# Mutations in a nanobody against a DUF3806 domain-containing protein

Target, a DUF3806 domain-containing protein from Alteromonadaceae: MTPKELEELMSDCAENAVKTAKDEFDVTLDFSKQSIANVDDLLLSFIDKYHDQALENEAVFTLCNIFGAYTGETMRRFVDNSQWIYDQSNPNAPYVLLGVGENTYAFAGICYERLVNNSETSVQEYFTKALANHQ

Starting nanobody, numbered sequentially along its chain: QVQLVESGGGLVQAGGSLRLSCAASGIIVRFSSTAWYRQDPGKQRALVARIRLSGRIDYDDSVKGRFTISRDNAKNTVHLQMNSLKPEDTAVYYCNARVVLTRKDYWGQGTQVTVSS

Here is the predicted structure of the unmutated complex.
């Protein structure tokens, strides 16, 4: 995947997150810092809503990348010199990182940890710490 | 196990309408790029309509104003409303879904649309 294709895909994922939040839960995601608290709740609400559909790993992977992209695109509005990085070291489970300066941030990964750690991991807390490194 | 199952094809007179449906399992259509393709005998599949992951919609020029692609996220289905049908619309129609990052394409088995003059 070219860098340009990855940037377009991440932008499309973030737009999908905005529409999904509004359509499914009547929640506004406006790319503000404050909206990231809503991502924490949306992840759990989405899993609860689809629990009876026996979601497979691919659907959970997709959910995490959708809201991880939203979170990363939100950070990009408050920092300079950022780019998405595509990691294919495992071709069956590729993932993305947001590069900001010399740091990388795993927003999709933190979304996944929140889902498997019974809401003890916070996307908002991770985002706040990540942003603080560049303020 | 991702499966896409098309229905709604058949024989219809020119000027008529058909509604194609694609039931998806193993993916969530809201989080996928979904499309309808057609295949004429001896030719490769050609894009008819696509809903991008962002929600933006593309149509082939030959169907603009006559066909409408839509999705029902509650039923996890994609539809193609085909109006003002012409004999040239005769083909096998396939549902397609592409899941984010893996770039895997999933295809249905196809449904025949036949438009008589």
């Amino acid at each position: 995947m070219t860098p340009k294709e990855l940037e377009e895909l991440m932008s499309d994922c973030a737009e999908n997150a905005v529409k999904t939040a509004k359509d499914e839960f009547d929640v506004t995601l406006d790319f503000s810092k404050q909206s990231i608290a809503n991502v924490d709740d949306l992840l759990l609400s989405f899993i609860d809503k689809y629990h009876d559909q026996a979601l497979e790993n691919e659907a959970v992977f997709t959910l995490c990348n959708i809201f991880g992209a939203y979170t990363g695109e939100t950070m990009r509005r408050f920092v300079d010199n950022s780019q998405w990085i595509y990691d294919q070291s495992n071709p069956n489970a590729p993932y993305v990182l947001l590069g900001v300066g010399e740091n990388t941030y795993a927003f999709a990964g933190i979304c996944y940890e929140r889902l498997v750690n019974n809401s003890e991991t916070s996307v908002q807390e991770y985002f706040t710490k990540a942003l603080a490194n560049h303020q | 196990q991702v499966q896409l199952v098309e229905s709604g094809g058949g024989l219809v007179q020119a000027g008529g309408s058909l509604r194609l449906s694609c039931a998806a399992s193993g993916i969530i259509v809201r989080f996928s790029s979904t499309a309808w393709y057609r295949q004429d005998p001896g030719k490769q599949r050609a894009l008819v309509a696509r809903i991008r992951l962002s929600g933006r919609i593309d149509y082939d020029d030959s169907v603009k104003g006559r066909f409408t692609i839509s999705r029902d996220n509650a039923k996890n289905t994609v539809h193609l409303q085909m109006n003002s049908l012409k004999p040239e619309d005769t083909a096998v129609y396939y549902c397609n879904a592409r899941v984010v990052l893996t770039r895997k394409d999933y295809w249905g088995q196809g449904t025949q649309v036949t438009v008589s003059s």

All structures and outcomes here are computer predictions, and none has been confirmed by experiment.

## Side chains of CDR3 and CDR1

Trial 1. Binder Arg103, in CDR3, rests against target Met1. What does the mutation R103N do?

Prediction: Computed binding is essentially unchanged, so the parent sequence keeps arginine. Asn103 only grazes target Gln88, which suggests that the Met1 contact is worth little.

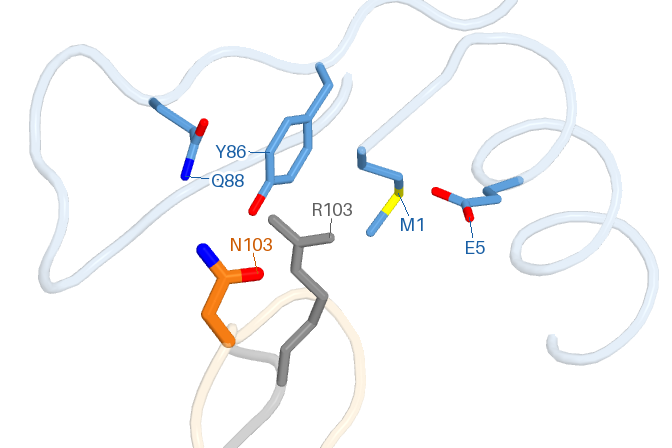
R103N near target Met1, Glu5, Tyr86 and Gln88, with the old side chain gray, the new one orange and target residues blue. Here and below, any dashes link polar atoms that lie close in one sampled model; a bond that most other predictions lack is treated as absent in the text.

Trial 2. In CDR1, binder Phe31 sits among target Asn16, Thr20, Phe46, Thr62, Leu63 and Ile66. How does F31L fare?

Prediction: It outperforms the parent sequence in silico and replaces it. Leu31 touches a smaller patch, target Phe46, Thr62 and Leu63. A flexible aliphatic side chain may fit this largely nonpolar site between helices more comfortably than a rigid ring.

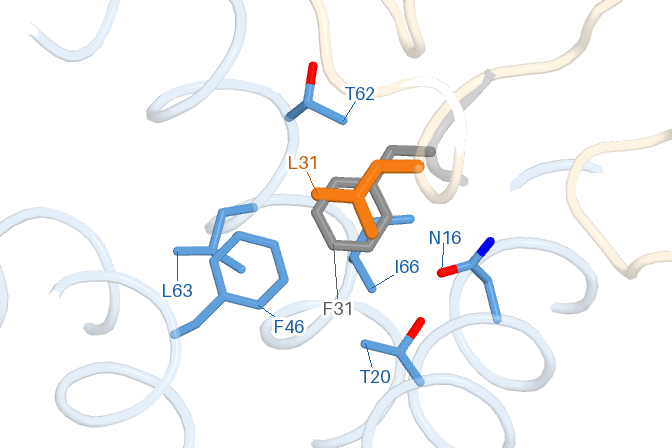
F31L among target Asn16, Thr20, Phe46, Thr62, Leu63 and Ile66.

Trial 3. Binder Leu101, in CDR3, contacts target Phe61, Asn65, Tyr86, Tyr95 and Val96, with a backbone hydrogen bond to Tyr86. What follows from L101V?

Prediction: Computed binding goes up, and the mutation is carried forward. Val101 retains the hydrogen bond and still meets target Asn65, Tyr95 and Val96. Its shorter side chain may let the loop settle with less crowding.

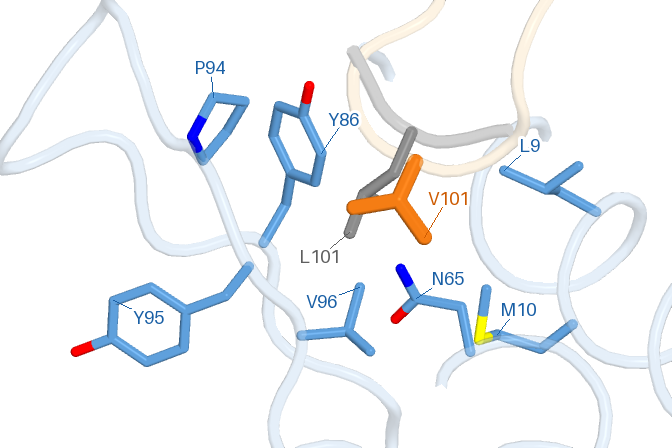
L101V beside target Asn65, Tyr86, Tyr95 and Val96.

## CDR1 and CDR2 along the target's helices

Trial 4. Binder Arg30, in CDR1, forms salt bridges with target Asp23 and Glu24 and hydrogen bonds with Asn16 and Thr20. Binder Ser54, in CDR2, has a backbone hydrogen bond to target Lys19. What happens with R30N/S54I?

Prediction: The pair comes out far behind in the prediction and is dropped. The nanobody cannot be placed reliably, so its new contacts are unknown. Lost charge pairing or added bulk at position 54 could contribute, but the trial does not separate them.

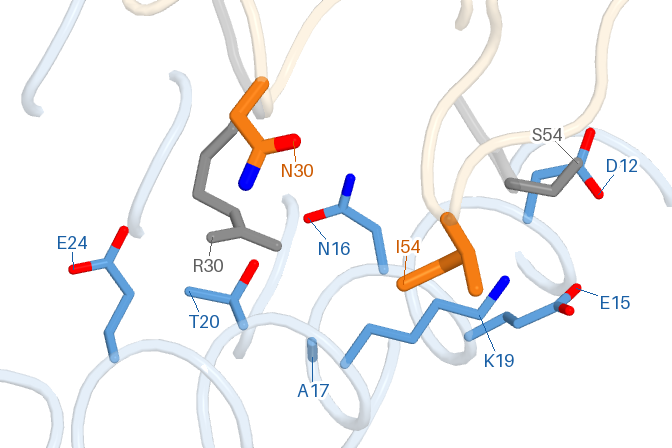
R30N/S54I laid onto the parent sequence's pose, near target Asp12, Glu15, Asn16, Lys19, Thr20 and Glu24.

Trial 5. Binder Gly26, in CDR1, skims target Glu58 and Ala59, while binder Leu53, in CDR2, lies against target Asp12, Cys13, Asn16 and Ile66. What is the effect of G26F/L53F?

Prediction: Predicted binding is much weaker, and the parent sequence stands. No dependable arrangement of the complex emerges. Either ring might be too large, and replacing glycine may also restrict the loop's backbone.

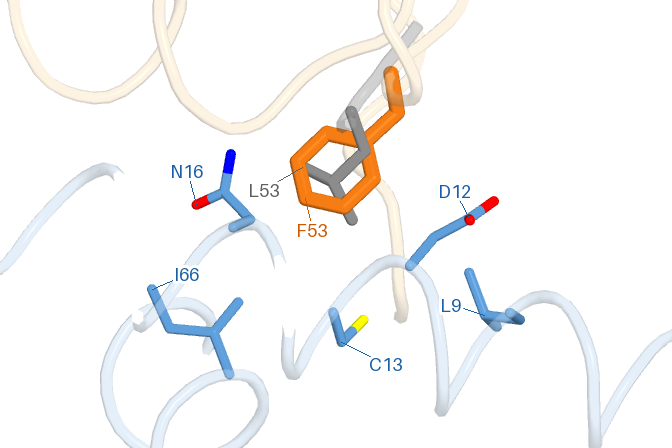
L53F with target Leu9, Asp12, Cys13, Asn16 and Ile66.

## The middle of the interface and its borders

Trial 6. In CDR3, binder Val100 touches target Leu9, Cys13 and Thr62, whereas binder Lys104 has no lasting partner on the target. How does V100P/K104R compare?

Prediction: Predicted binding is stronger, and both mutations enter the parent sequence. Pro100 stays against target Cys13 and Thr62, while Arg104 forms a salt bridge with target Glu58 and a hydrogen bond to the backbone of Asn92. Proline may stiffen the loop and arginine may anchor it, though neither can be credited alone.

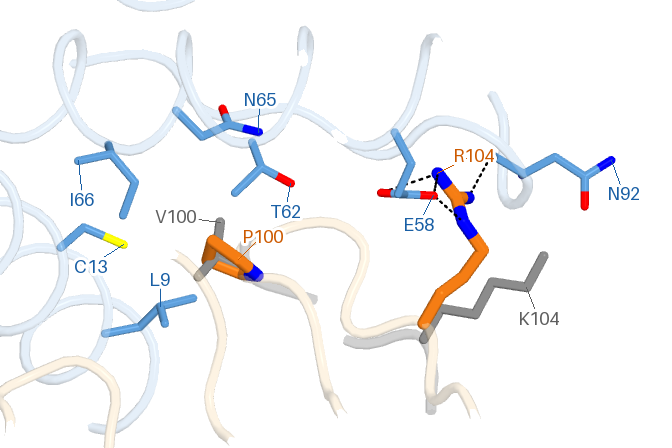
V100P/K104R with target Leu9, Cys13, Glu58, Thr62 and Asn92.

Trial 7. Binder Ser54 still has its backbone hydrogen bond to target Lys19. What does S54F do?

Prediction: Computed binding goes down, so serine stays. Phe54 leans on target Glu15, and the Lys19 bond disappears. A large nonpolar ring is probably a poor match for this charged stretch of helix.

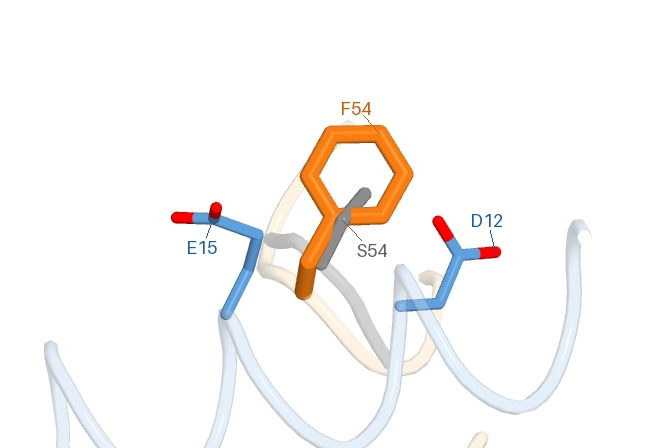
S54F next to target Asp12 and Glu15.

Trial 8. Binder Arg30 pairs with target Asp23 and Glu24, and binder Leu53 contacts target Asp12, Cys13 and Ile66. What comes of R30Y/L53I?

Prediction: The pair is predicted to be tolerated, leaving the parent sequence as it is. Tyr30 lies against target Thr20, Glu24 and Phe46 and hydrogen-bonds to Tyr50, while Ile53 touches target Cys13 and Asn16. Both keep their backbone hydrogen bonds to Asn16. The new contacts may offset the missing salt bridges, or those bridges may matter little.

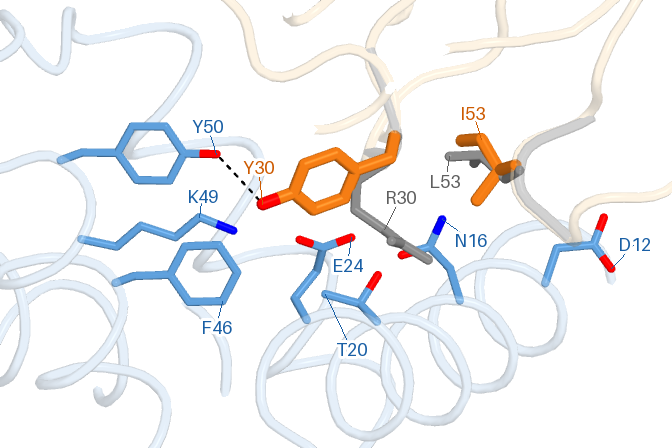
R30Y/L53I among target Asp12, Asn16, Thr20, Glu24, Phe46 and Tyr50.

Trial 9. Binder Gly55, in CDR2, makes no consistent contact with the target. What does G55W change?

Prediction: Computed binding stays level, and glycine is retained. Trp55 reaches target Lys19 and Asp23, but covering flexible, charged side chains with an aromatic ring probably earns little.

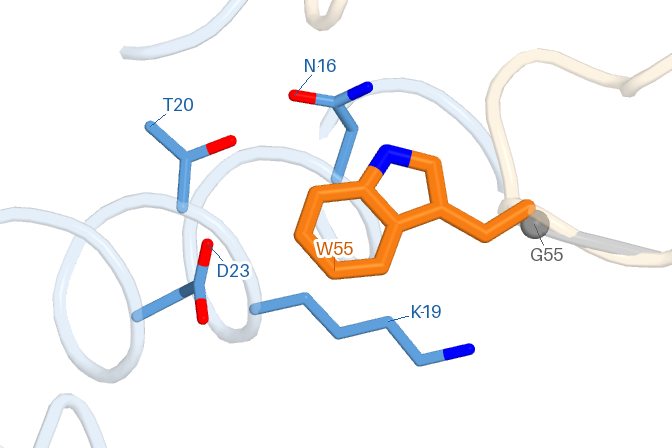
G55W near target Asn16, Lys19, Thr20 and Asp23.

## Around target Leu9, Asp12 and Cys13

Trial 10. Binder Pro100 nestles against target Cys13 and Thr62. How does P100R fare?

Prediction: It underperforms in silico by a wide margin and is discarded. Arg100 shifts to target Leu9 and forms a salt bridge with Asp12, while binder Arg30 loses its bridge to target Glu24. The long, charged side chain probably disrupts a snug fit, at a cost the new pairing cannot repay.

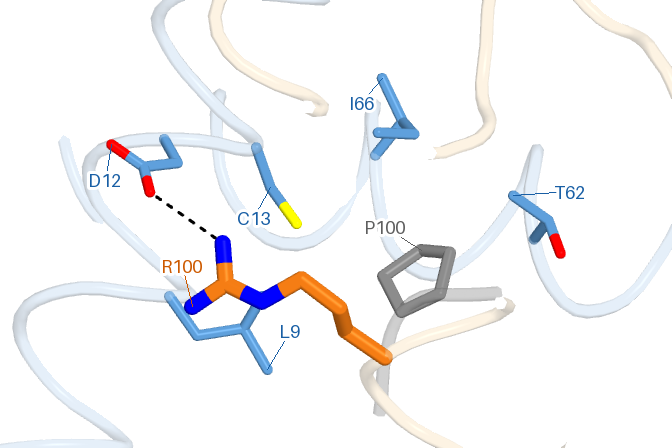
P100R with target Leu9, Asp12, Cys13, Thr62 and Ile66.

Trial 11. Binder Arg56, in CDR2, makes salt bridges with target Asp12 and Glu15. What is the result of R56K?

Prediction: Predicted binding is about the same, and the parent sequence keeps arginine. Lys56 holds no persistent contact with the target, so these salt bridges appear dispensable, perhaps because water competes for the charges.

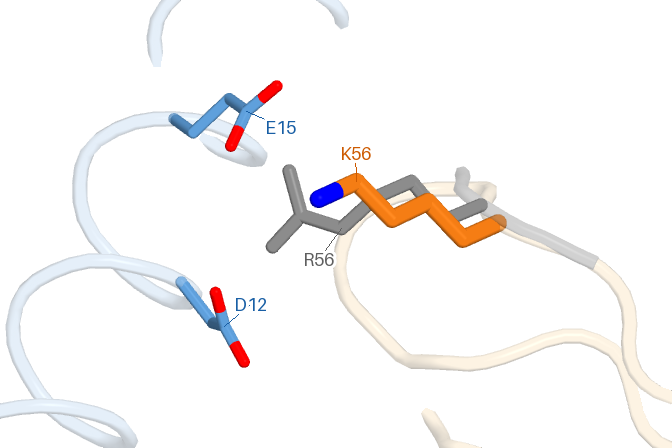
R56K beside target Asp12 and Glu15.

Trial 12. Binder Pro100 meets target Cys13 and Thr62, and binder Val101 meets target Asn65, Tyr95 and Val96. What happens with P100V/V101F?

Prediction: The pair is predicted to be highly damaging and is not kept. Val100 touches only target Leu9, while Phe101 spreads across target Leu9, Met10, Cys13, Asn65 and Val96. Binder Arg104 loses its bond to target Asn92. The ring may displace CDR3, in keeping with valine's earlier advantage over leucine, but removing proline may also contribute.

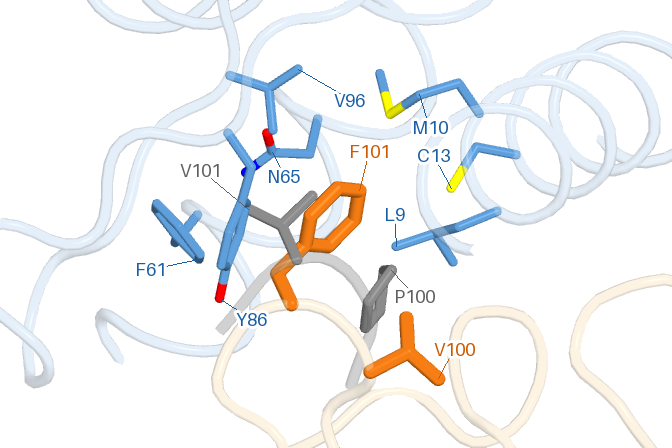
P100V/V101F among target Leu9, Met10, Cys13, Asn65, Tyr86 and Val96.

## Loop contacts near the target's acidic residues

Trial 13. Binder Arg30 bridges to target Asp23 and Glu24 and hydrogen-bonds to Asn16 and Thr20. What does R30S do?

Prediction: It roughly ties with the parent sequence in silico and is not adopted. Ser30 preserves the backbone bond to target Asn16 and hydrogen-bonds to Glu24. Since tyrosine is also accommodated in trial 8, a positive charge seems unnecessary here, and its loss alone is unlikely to explain trial 4.

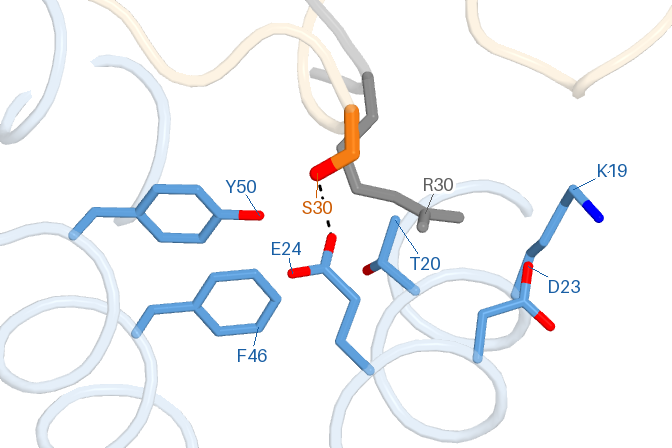
R30S near target Lys19, Thr20, Asp23 and Glu24.

Trial 14. Binder Arg56 pairs with target Asp12 and Glu15, and binder Val99, in CDR3, rests on target Glu58. How does R56K/V99P compare?

Prediction: Computed binding hardly moves, and neither mutation is carried forward. Lys56 again finds no partner, and Pro99 maintains the contact with target Glu58. Binder Thr102 trades target Pro94 for Glu58. As R56K is neutral alone, proline appears acceptable at position 99.

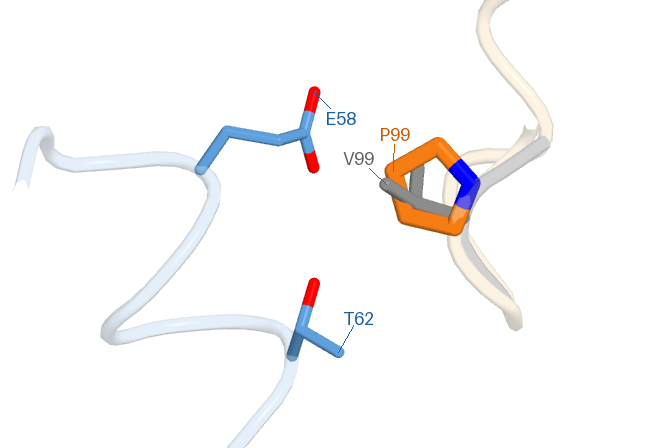
V99P beside target Glu58 and Thr62.

Trial 15. Binder Leu53 fits against target Asp12, Cys13 and Ile66, with a backbone hydrogen bond to Asn16. What does L53F do by itself?

Prediction: It comes out behind in the prediction, so leucine remains. Phe53 keeps the hydrogen bond but exchanges the other contacts for target Leu9, suggesting that the ring cannot fit where leucine does. The larger loss in trial 5 hints that G26F adds harm of its own in that pair.

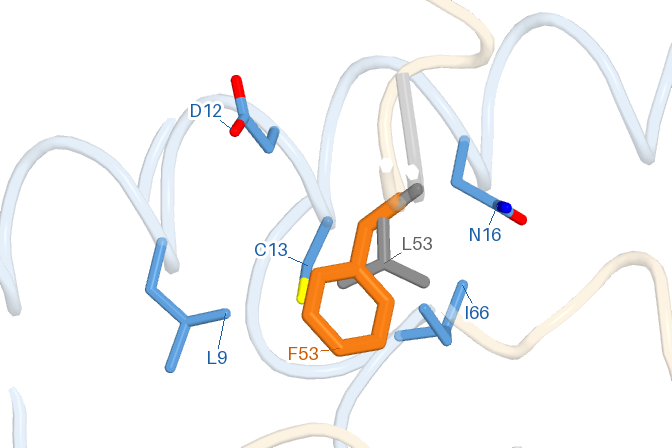
L53F among target Leu9, Asp12, Cys13, Asn16 and Ile66.

## The interface as a whole

The best design carries F31L/V100P/L101V/K104R. Its predicted binding is much stronger than that of the starting nanobody, and its interface is modelled with confidence.

Final sequence: QVQLVESGGGLVQAGGSLRLSCAASGIIVRLSSTAWYRQDPGKQRALVARIRLSGRIDYDDSVKGRFTISRDNAKNTVHLQMNSLKPEDTAVYYCNARVPVTRRDYWGQGTQVTVSS

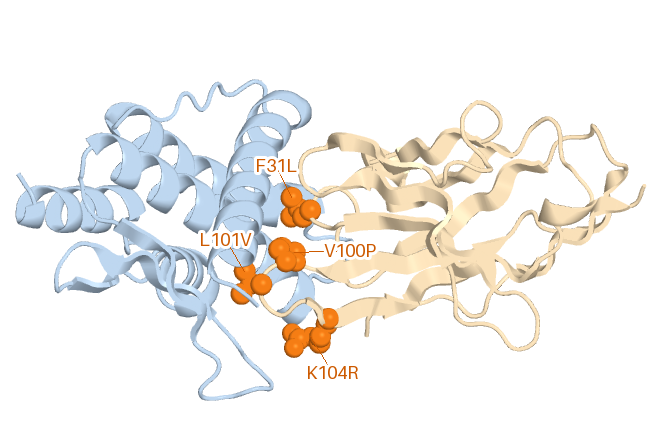
The final complex, with the target pale blue, the binder pale orange and the side chains that differ from the start as orange spheres.

The predictions favor compact nonpolar side chains at the binder positions that appear to carry the interface. Leu31 faces target Phe46, Thr62 and Leu63, Leu53 faces target Cys13 and Ile66, and Val101 faces target Asn65, Tyr95 and Val96. Binder Pro100 and Arg104 are favored as a pair, combining a close fit at target Cys13 and Thr62 with a salt bridge to Glu58. Backbone hydrogen bonds to target Asn16 and Tyr86 persist through every improvement.

Binder positions 30, 55, 56, 99 and 103 accept some variation with no predicted gain. The changes to avoid, according to the predictions, are phenylalanine at 53 or in place of the small, polar Ser54, and arginine at 100. Phenylalanine at 26 or 101 and the mutations R30N/S54I are also suspect, though tested only in pairs. On this target, a side chain of the fitting size seems to matter more than extra contacts or an extra salt bridge.